A phenylalanine near the end of the target chain sat among aliphatic side chains, forming a hydrophobic patch on which the starting binder rested its first helix. The target was speckle-type POZ protein B-like from Microplitis, and the binder was a three-helix minibinder of 64 residues.

Target sequence: MTHDYEELYNTKMGCDTIINVGDKEFQAHKTILMARSPVLAAMFYHDMIEKKENKISIPDITPETFEKVLKYIYTDEITDLDADAERLLEAADKYQLQSLKEMCQESLSGTLTVDNALKIMTLADRHSAKDLLEFTIDYMASKIKDIIVTEDFQVLEKSNVTEVFGLIKKLSSHK

Starting binder: SDESLFRLALRFLAPLVKELASEGQEEEVEEINDLIVKLYERGMENSEEDKRRIDRLIDKILSN

Here is the predicted structure of the unmutated complex.
Amino acid sequence: MTHDYEELYNTKMGCDTIINVGDKEFQAHKTILMARSPVLAAMFYHDMIEKKENKISIPDITPETFEKVLKYIYTDEITDLDADAERLLEAADKYQLQSLKEMCQESLSGTLTVDNALKIMTLADRHSAKDLLEFTIDYMASKIKDIIVTEDFQVLEKSNVTEVFGLIKKLSSHK
Amino acid sequence: SDESLFRLALRFLAPLVKELASEGQEEEVEEINDLIVKLYERGMENSEEDKRRIDRLIDKILSN
Repeated sequence: MTHDYEELYNTKMGCDTIINVGDKEFQAHKTILMARSPVLAAMFYHDMIEKKENKISIPDITPETFEKVLKYIYTDEITDLDADAERLLEAADKYQLQSLKEMCQESLSGTLTVDNALKIMTLADRHSAKDLLEFTIDYMASKIKDIIVTEDFQVLEKSNVTEVFGLIKKLSSHK
Repeated sequence: SDESLFRLALRFLAPLVKELASEGQEEEVEEINDLIVKLYERGMENSEEDKRRIDRLIDKILSN
């Protein structure tokens, strides 16, 4: 099944819509996009009823990220997932591509480090990536002595979000 | 979000509290627990009173 859709992706045979992303245009098949993304389905339904232009605009994703999402929609495959996992998580959340969202969470869990953990926690929270969020909090708790000396933790402590992180730092440093 | 930061703080504090309790520092454990309840009810806020309270608590814990 996905091989046949990969041919449609590559050849653009029977494309019936244009998707504008920044300064680039992408040709696609409405029914394939609508079947895979509830958000894209709603956008095309709105166009069919009100504008009747057979085109939509994507204002908040780079053309490079959208091209990967588009190929994923047709093929269930993502190239260089680990390199783009943060941007792809944002896109998967916005367009309700649940399987891609899960793939991104797995990738980010596997590339977690002491230095990136607070950033990944913030990202997971913003995009309702609950499994990644829980994993990241557990990871940071297991690495508390390393986390408390990172630049990101120092920023958190100095922003005075709460004085409790100062307490945590001082107690963890002496144990 | 504030809830995520609160959850992180709890996960960091839990092993510290367990160790303090095992060392017999029950008054300090109770004060940490009271601080946690206050932060849950108020949210994650700055206060000069909380800063002074925390500084005294740290001194008491580390002097044991």

All structures and outcomes here were computed, and none was tested experimentally. Residues numbered above 100 belong to the target, and the rest to the binder.

At the start, the binder's Leu5, Leu8 and Ala9 surrounded that phenylalanine, Phe165, while helix 3 ran along the target from Glu163 to His174. Each trial was made on the best design so far, called the parent sequence.

Trial 1, R11P, replaced a helix 1 arginine that lay against Ile137 and formed a salt bridge with Asp138. Following this edit, predicted binding was reduced, and the parent sequence stayed. No reliable pose emerged, but proline cannot make the salt bridge and lacks the backbone hydrogen that a helix uses, so both losses may have mattered.

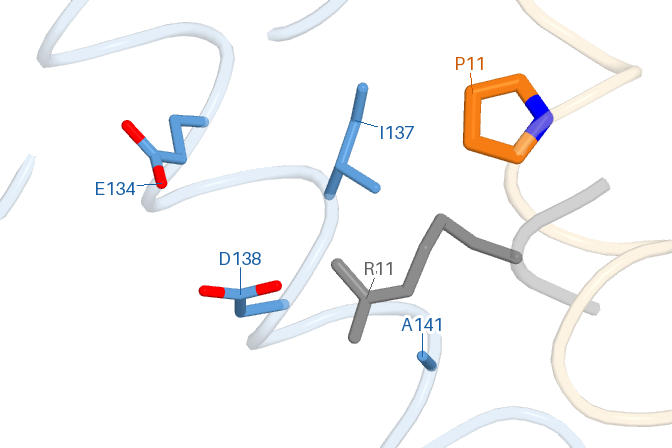
R11P near Ile137 and Asp138, with the old side chain gray, the new one orange and target residues blue. Only one of the repeated predictions is pictured each time, with dashes for its possible hydrogen bonds; the text follows the consensus of the predictions, so the two can differ.

Trial 2, L20V, shortened a helix 1 leucine that only grazed Lys175. The modelled hold on the target became tighter, and this variant became the parent sequence. The binder shifted, bringing Val20 onto Leu171, Phe6 and Ala9 onto Val164, and Leu8 onto Asp125, while Ser1 and Ser4 lost their hydrogen bonds to Asp125. The added hydrophobic packing probably outweighed those bonds.

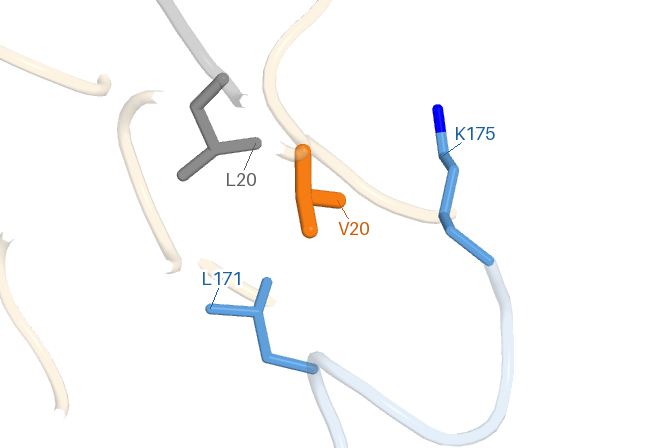
L20V near target Leu171 and Lys175, with the old binder laid onto the new pose.

Trial 3, F6E, put an acid in place of the helix 1 ring resting on Val164. With this edit, the binder was expected to bind worse, so Phe6 stayed. Glu6 touched Thr162 and hydrogen-bonded to it, apparently a poor exchange for covering a nonpolar valine.

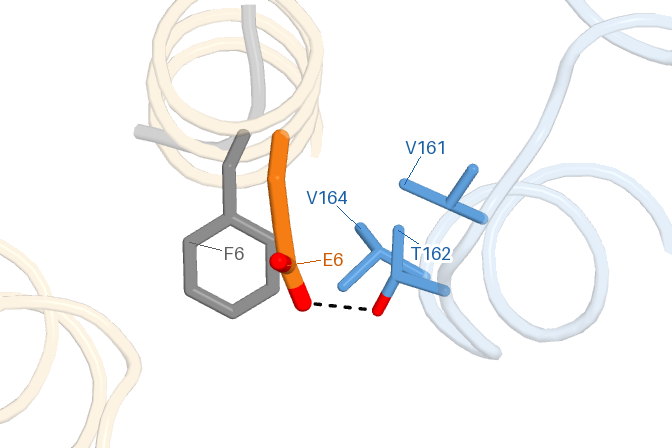
F6E beside target Val161, Thr162 and Val164.

Trial 4, E48P, removed a helix 3 glutamate that sat close to the like charge of Glu163. Predicted binding after the edit was greatly reduced, and it was dropped. The binder could not be placed with confidence. Proline may have disturbed helix 3 enough to overwhelm any relief from repulsion.

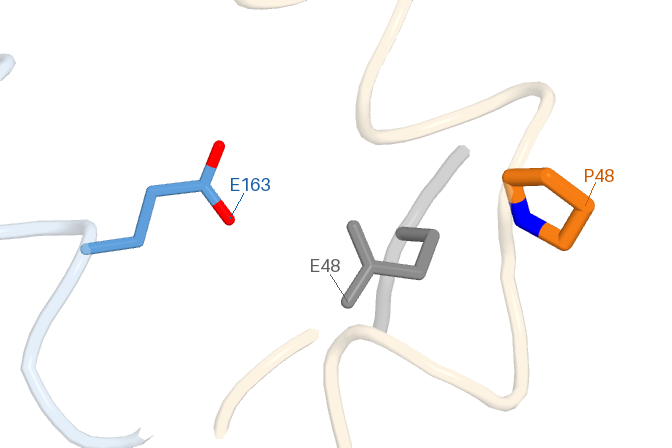
E48P near target Glu163, with the variant laid onto the earlier design's pose.

Trial 5, L13F, enlarged a helix 1 leucine tucked against Val164 and Ile168. The prediction placed it far below the parent sequence, which was retained. There was no dependable pose to inspect, though a rigid ring may have been too bulky for this space.

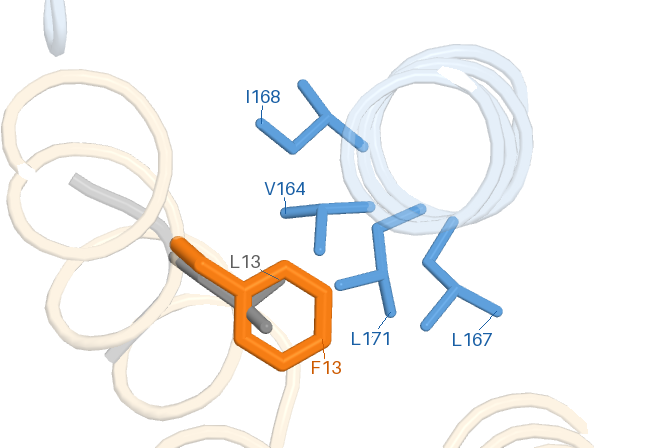
L13F among target Val164, Leu167, Ile168 and Leu171.

Trial 6 combined L13F with V20L, altering the leucine on Val164 and Ile168 and the valine on Leu171. The computed change in binding was a large decrease, and neither edit was kept. The pose was again uncertain, and restoring the longer residue at position 20 evidently did not rescue Phe13.

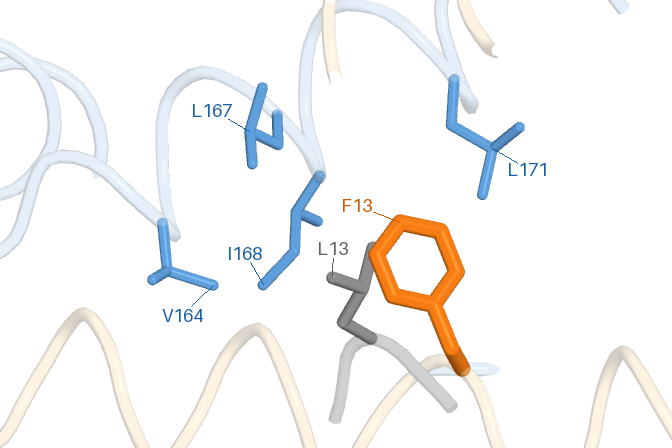
L13F near target Val164, Leu167, Ile168 and Leu171, with the variant laid onto the earlier design's pose.

Trial 7 paired F6D with R11Y in helix 1, where Phe6 covered Val164 and Arg11 now lay along Leu133 and Ile137. Following these edits, predicted binding fell sharply, and both were discarded. No trustworthy pose resulted. An acid at position 6 may have hurt as it did in trial 3, but the two effects could not be separated.

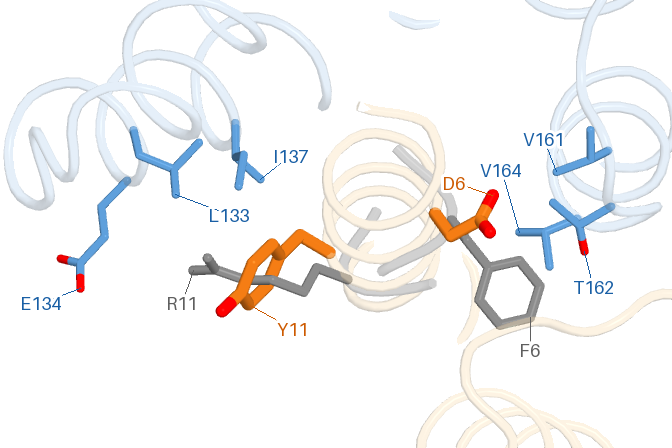
F6D and R11Y with target Leu133, Ile137, Val161 and Val164.

Trial 8, D2T, changed an aspartate that touched Val161 from the start of helix 1. The modelled hold was neither appreciably tighter nor looser, so Asp2 remained. Thr2 kept the contact, which suggested that it did not depend on charge. A new hydrogen bond from Lys51 to the backbone of Thr162 brought no evident benefit.

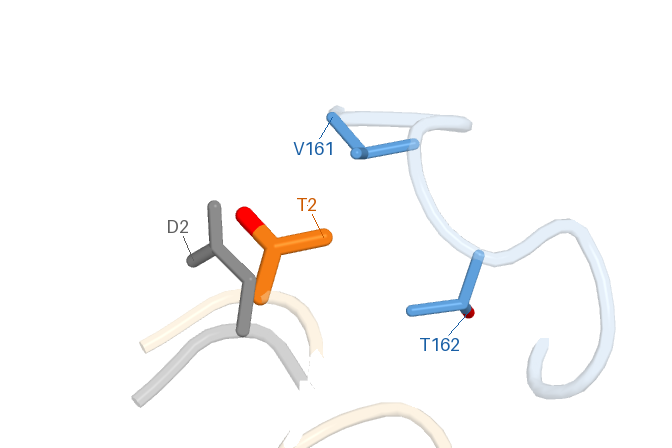
D2T beside target Val161 and Thr162.

Trial 9, L62M, exchanged a helix 3 leucine lying against Lys170, Leu171 and His174. With methionine there, the binder was expected to bind about equally well, and the parent sequence stood. Met62 met the same residues, so either nonpolar chain seemed adequate.

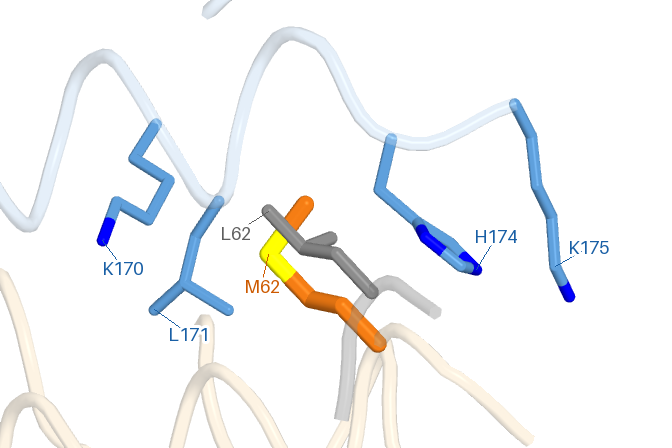
L62M with target Lys170, Leu171 and His174.

Trial 10, I61M, altered a helix 3 isoleucine that had no consistent contact with the target in the parent sequence. Binding after the edit was predicted to be weaker, so Ile61 stayed. Met61 made no lasting contact either, leaving the result unexplained by the interface.

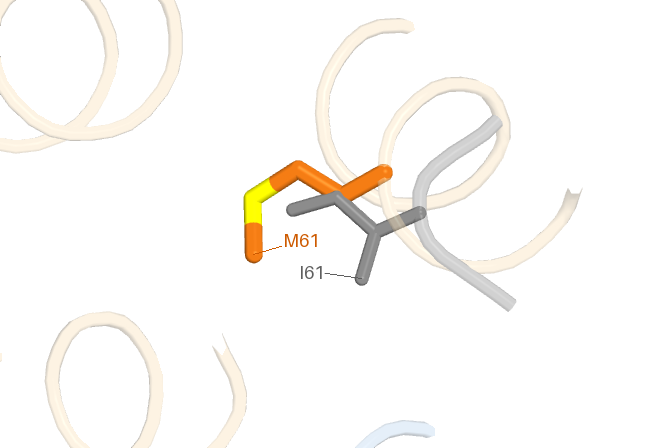
I61M, with no target residue close enough to be drawn.

Trial 11 joined L13M to K51L. Leu13 sat against Val164 and Ile168, and Lys51 in helix 3 formed a salt bridge with Glu163. The prediction placed the pair above the parent sequence, and both were carried forward. Met13 kept the old contacts and also reached Leu167 and Leu171, while Leu51 leaned on Glu163. Elsewhere, Leu5 gained Val161, Leu62 lost Leu171, and Glu48 no longer lay near Glu163. Flexible methionine may have fitted where phenylalanine could not, and repulsion may have eased, but neither edit was tested alone.

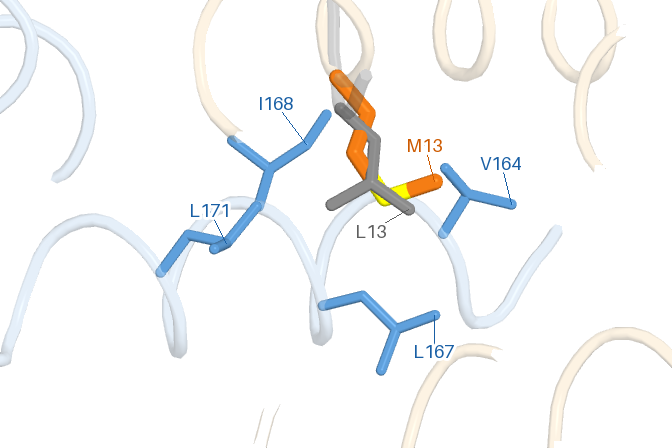
L13M among target Val164, Leu167, Ile168 and Leu171.

Trial 12, D55I, replaced a helix 3 aspartate that touched Leu167 and paired with the charge of Lys170. The computed effect on binding was a large decrease, and Asp55 was retained. Ile55 contacted Glu163 and Leu167, but the salt bridge was gone. In helix 1, Ser1 and Ser4 regained their bonds to Asp125, while Leu8, Leu10 and Arg11 lost Asp125, Val164 and Leu133, respectively. The bridge may therefore have helped to seat the whole binder.

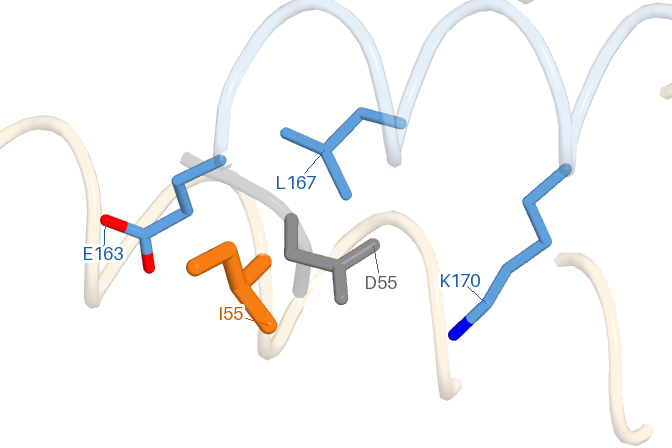
D55I beside target Glu163, Leu167 and Lys170.

Trial 13, D59S, changed the other aspartate bridging to Lys170, one helical turn along. Following this edit, predicted binding was essentially unaltered, and Asp59 stayed. Ser59 hydrogen-bonded to the lysine, which probably sufficed while Asp55 still supplied a negative charge.

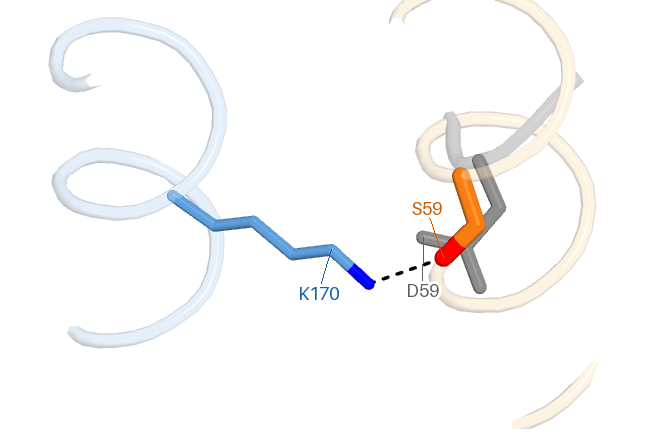
D59S next to target Lys170.

Trial 14, M13G, removed the side chain spanning Val164, Leu167, Ile168 and Leu171. The modelled hold became far looser, so Met13 was kept. Gly13 only brushed Ile168 and Leu171. The serine bonds to Asp125 returned again, while Leu8, Arg11 and Leu16 lost Asp125, Leu133 and Ala141, respectively. Glycine likely left a cavity and made the helix less stable.

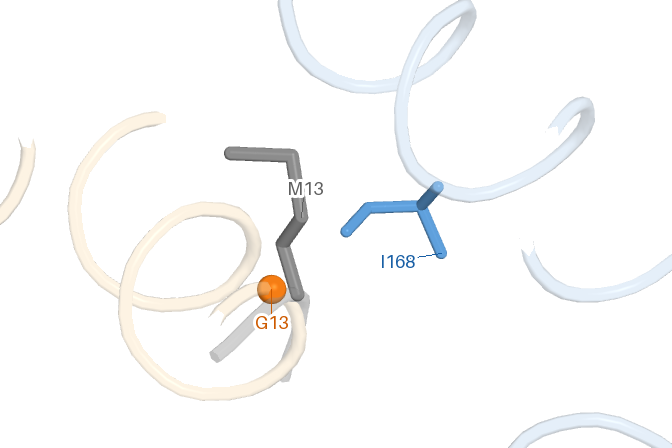
M13G near target Ile168, with the old binder laid onto the new pose.

Trial 15, L16V, trimmed a helix 1 leucine in contact with Ala141, Ile144 and Ile168. With this edit, the binder was expected to bind better, and it became the parent sequence. Val16 held those partners and added Leu171, which Met13 gave up. Leu5 also met Phe165, Pro15 met Ala141, and Leu62 regained Leu171. The shorter chain perhaps let the surfaces settle closer together.

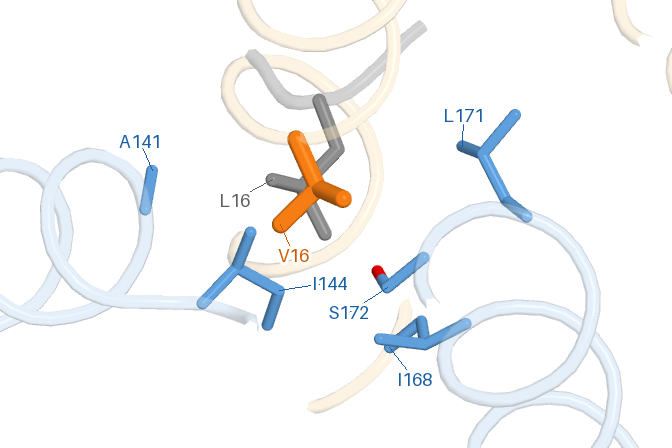
L16V among target Ala141, Ile144, Ile168 and Leu171.

Trial 16, P15A, replaced a proline within helix 1 that rested on Ile137 and Ala141. Predicted binding after the edit was improved, and it was adopted. Ala15 only skimmed Ile137, Asp138 and Ala141, but Glu19 now reached Ala141 and Ser142, and Val20 reached His174. A more regular helix probably brought these later residues into place.

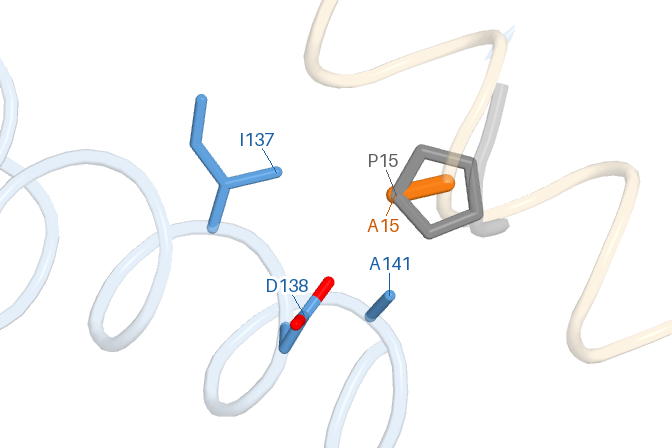
P15A beside target Ile137, Asp138 and Ala141.

The best design of the series carried L13M, P15A, L16V, L20V and K51L. It ranked far above the start in predicted binding, and its interface was modelled with confidence.

Final binder: SDESLFRLALRFMAAVVKEVASEGQEEEVEEINDLIVKLYERGMENSEEDLRRIDRLIDKILSN

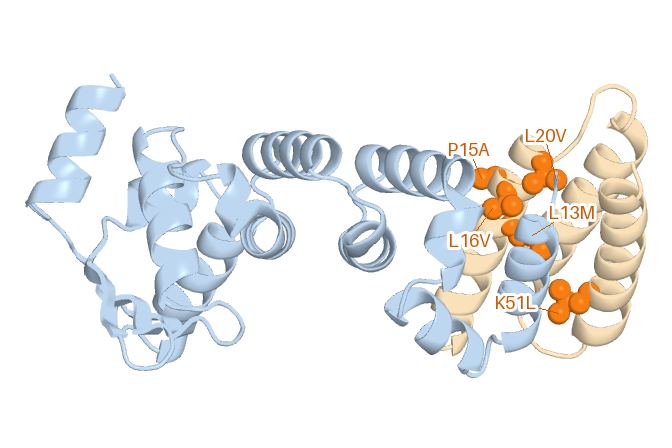
The whole final complex, with the target pale blue, the binder pale orange and side chains that differ from the start as orange spheres.

For this target, the predictions favored a continuous hydrophobic face on helix 1. The binder's Leu5 and Ala9 covered Phe165, Phe6 covered Val161 and Val164, Leu8 lay against Met121 and Leu133, and Phe12 sat among Met140, Ile144, Ile147 and Ile168. Size mattered along this face: valine was preferred to leucine at 16 and 20, beside Leu171, and alanine to proline at 15. Methionine at 13 was favored together with leucine at 51. On helix 3, the preferred design had nonpolar residues at 58 and 62, isoleucine at 61, and an aspartate at 55 facing Lys170, while position 59 tolerated serine.

The predictions argued against phenylalanine or glycine at 13, an acid at 6, loss of the salt bridge at 55, and proline at helical positions 11, 15 and 48. They also suggested that extra hydrogen bonds to the target's Asp125 were no substitute for close packing along helix 1.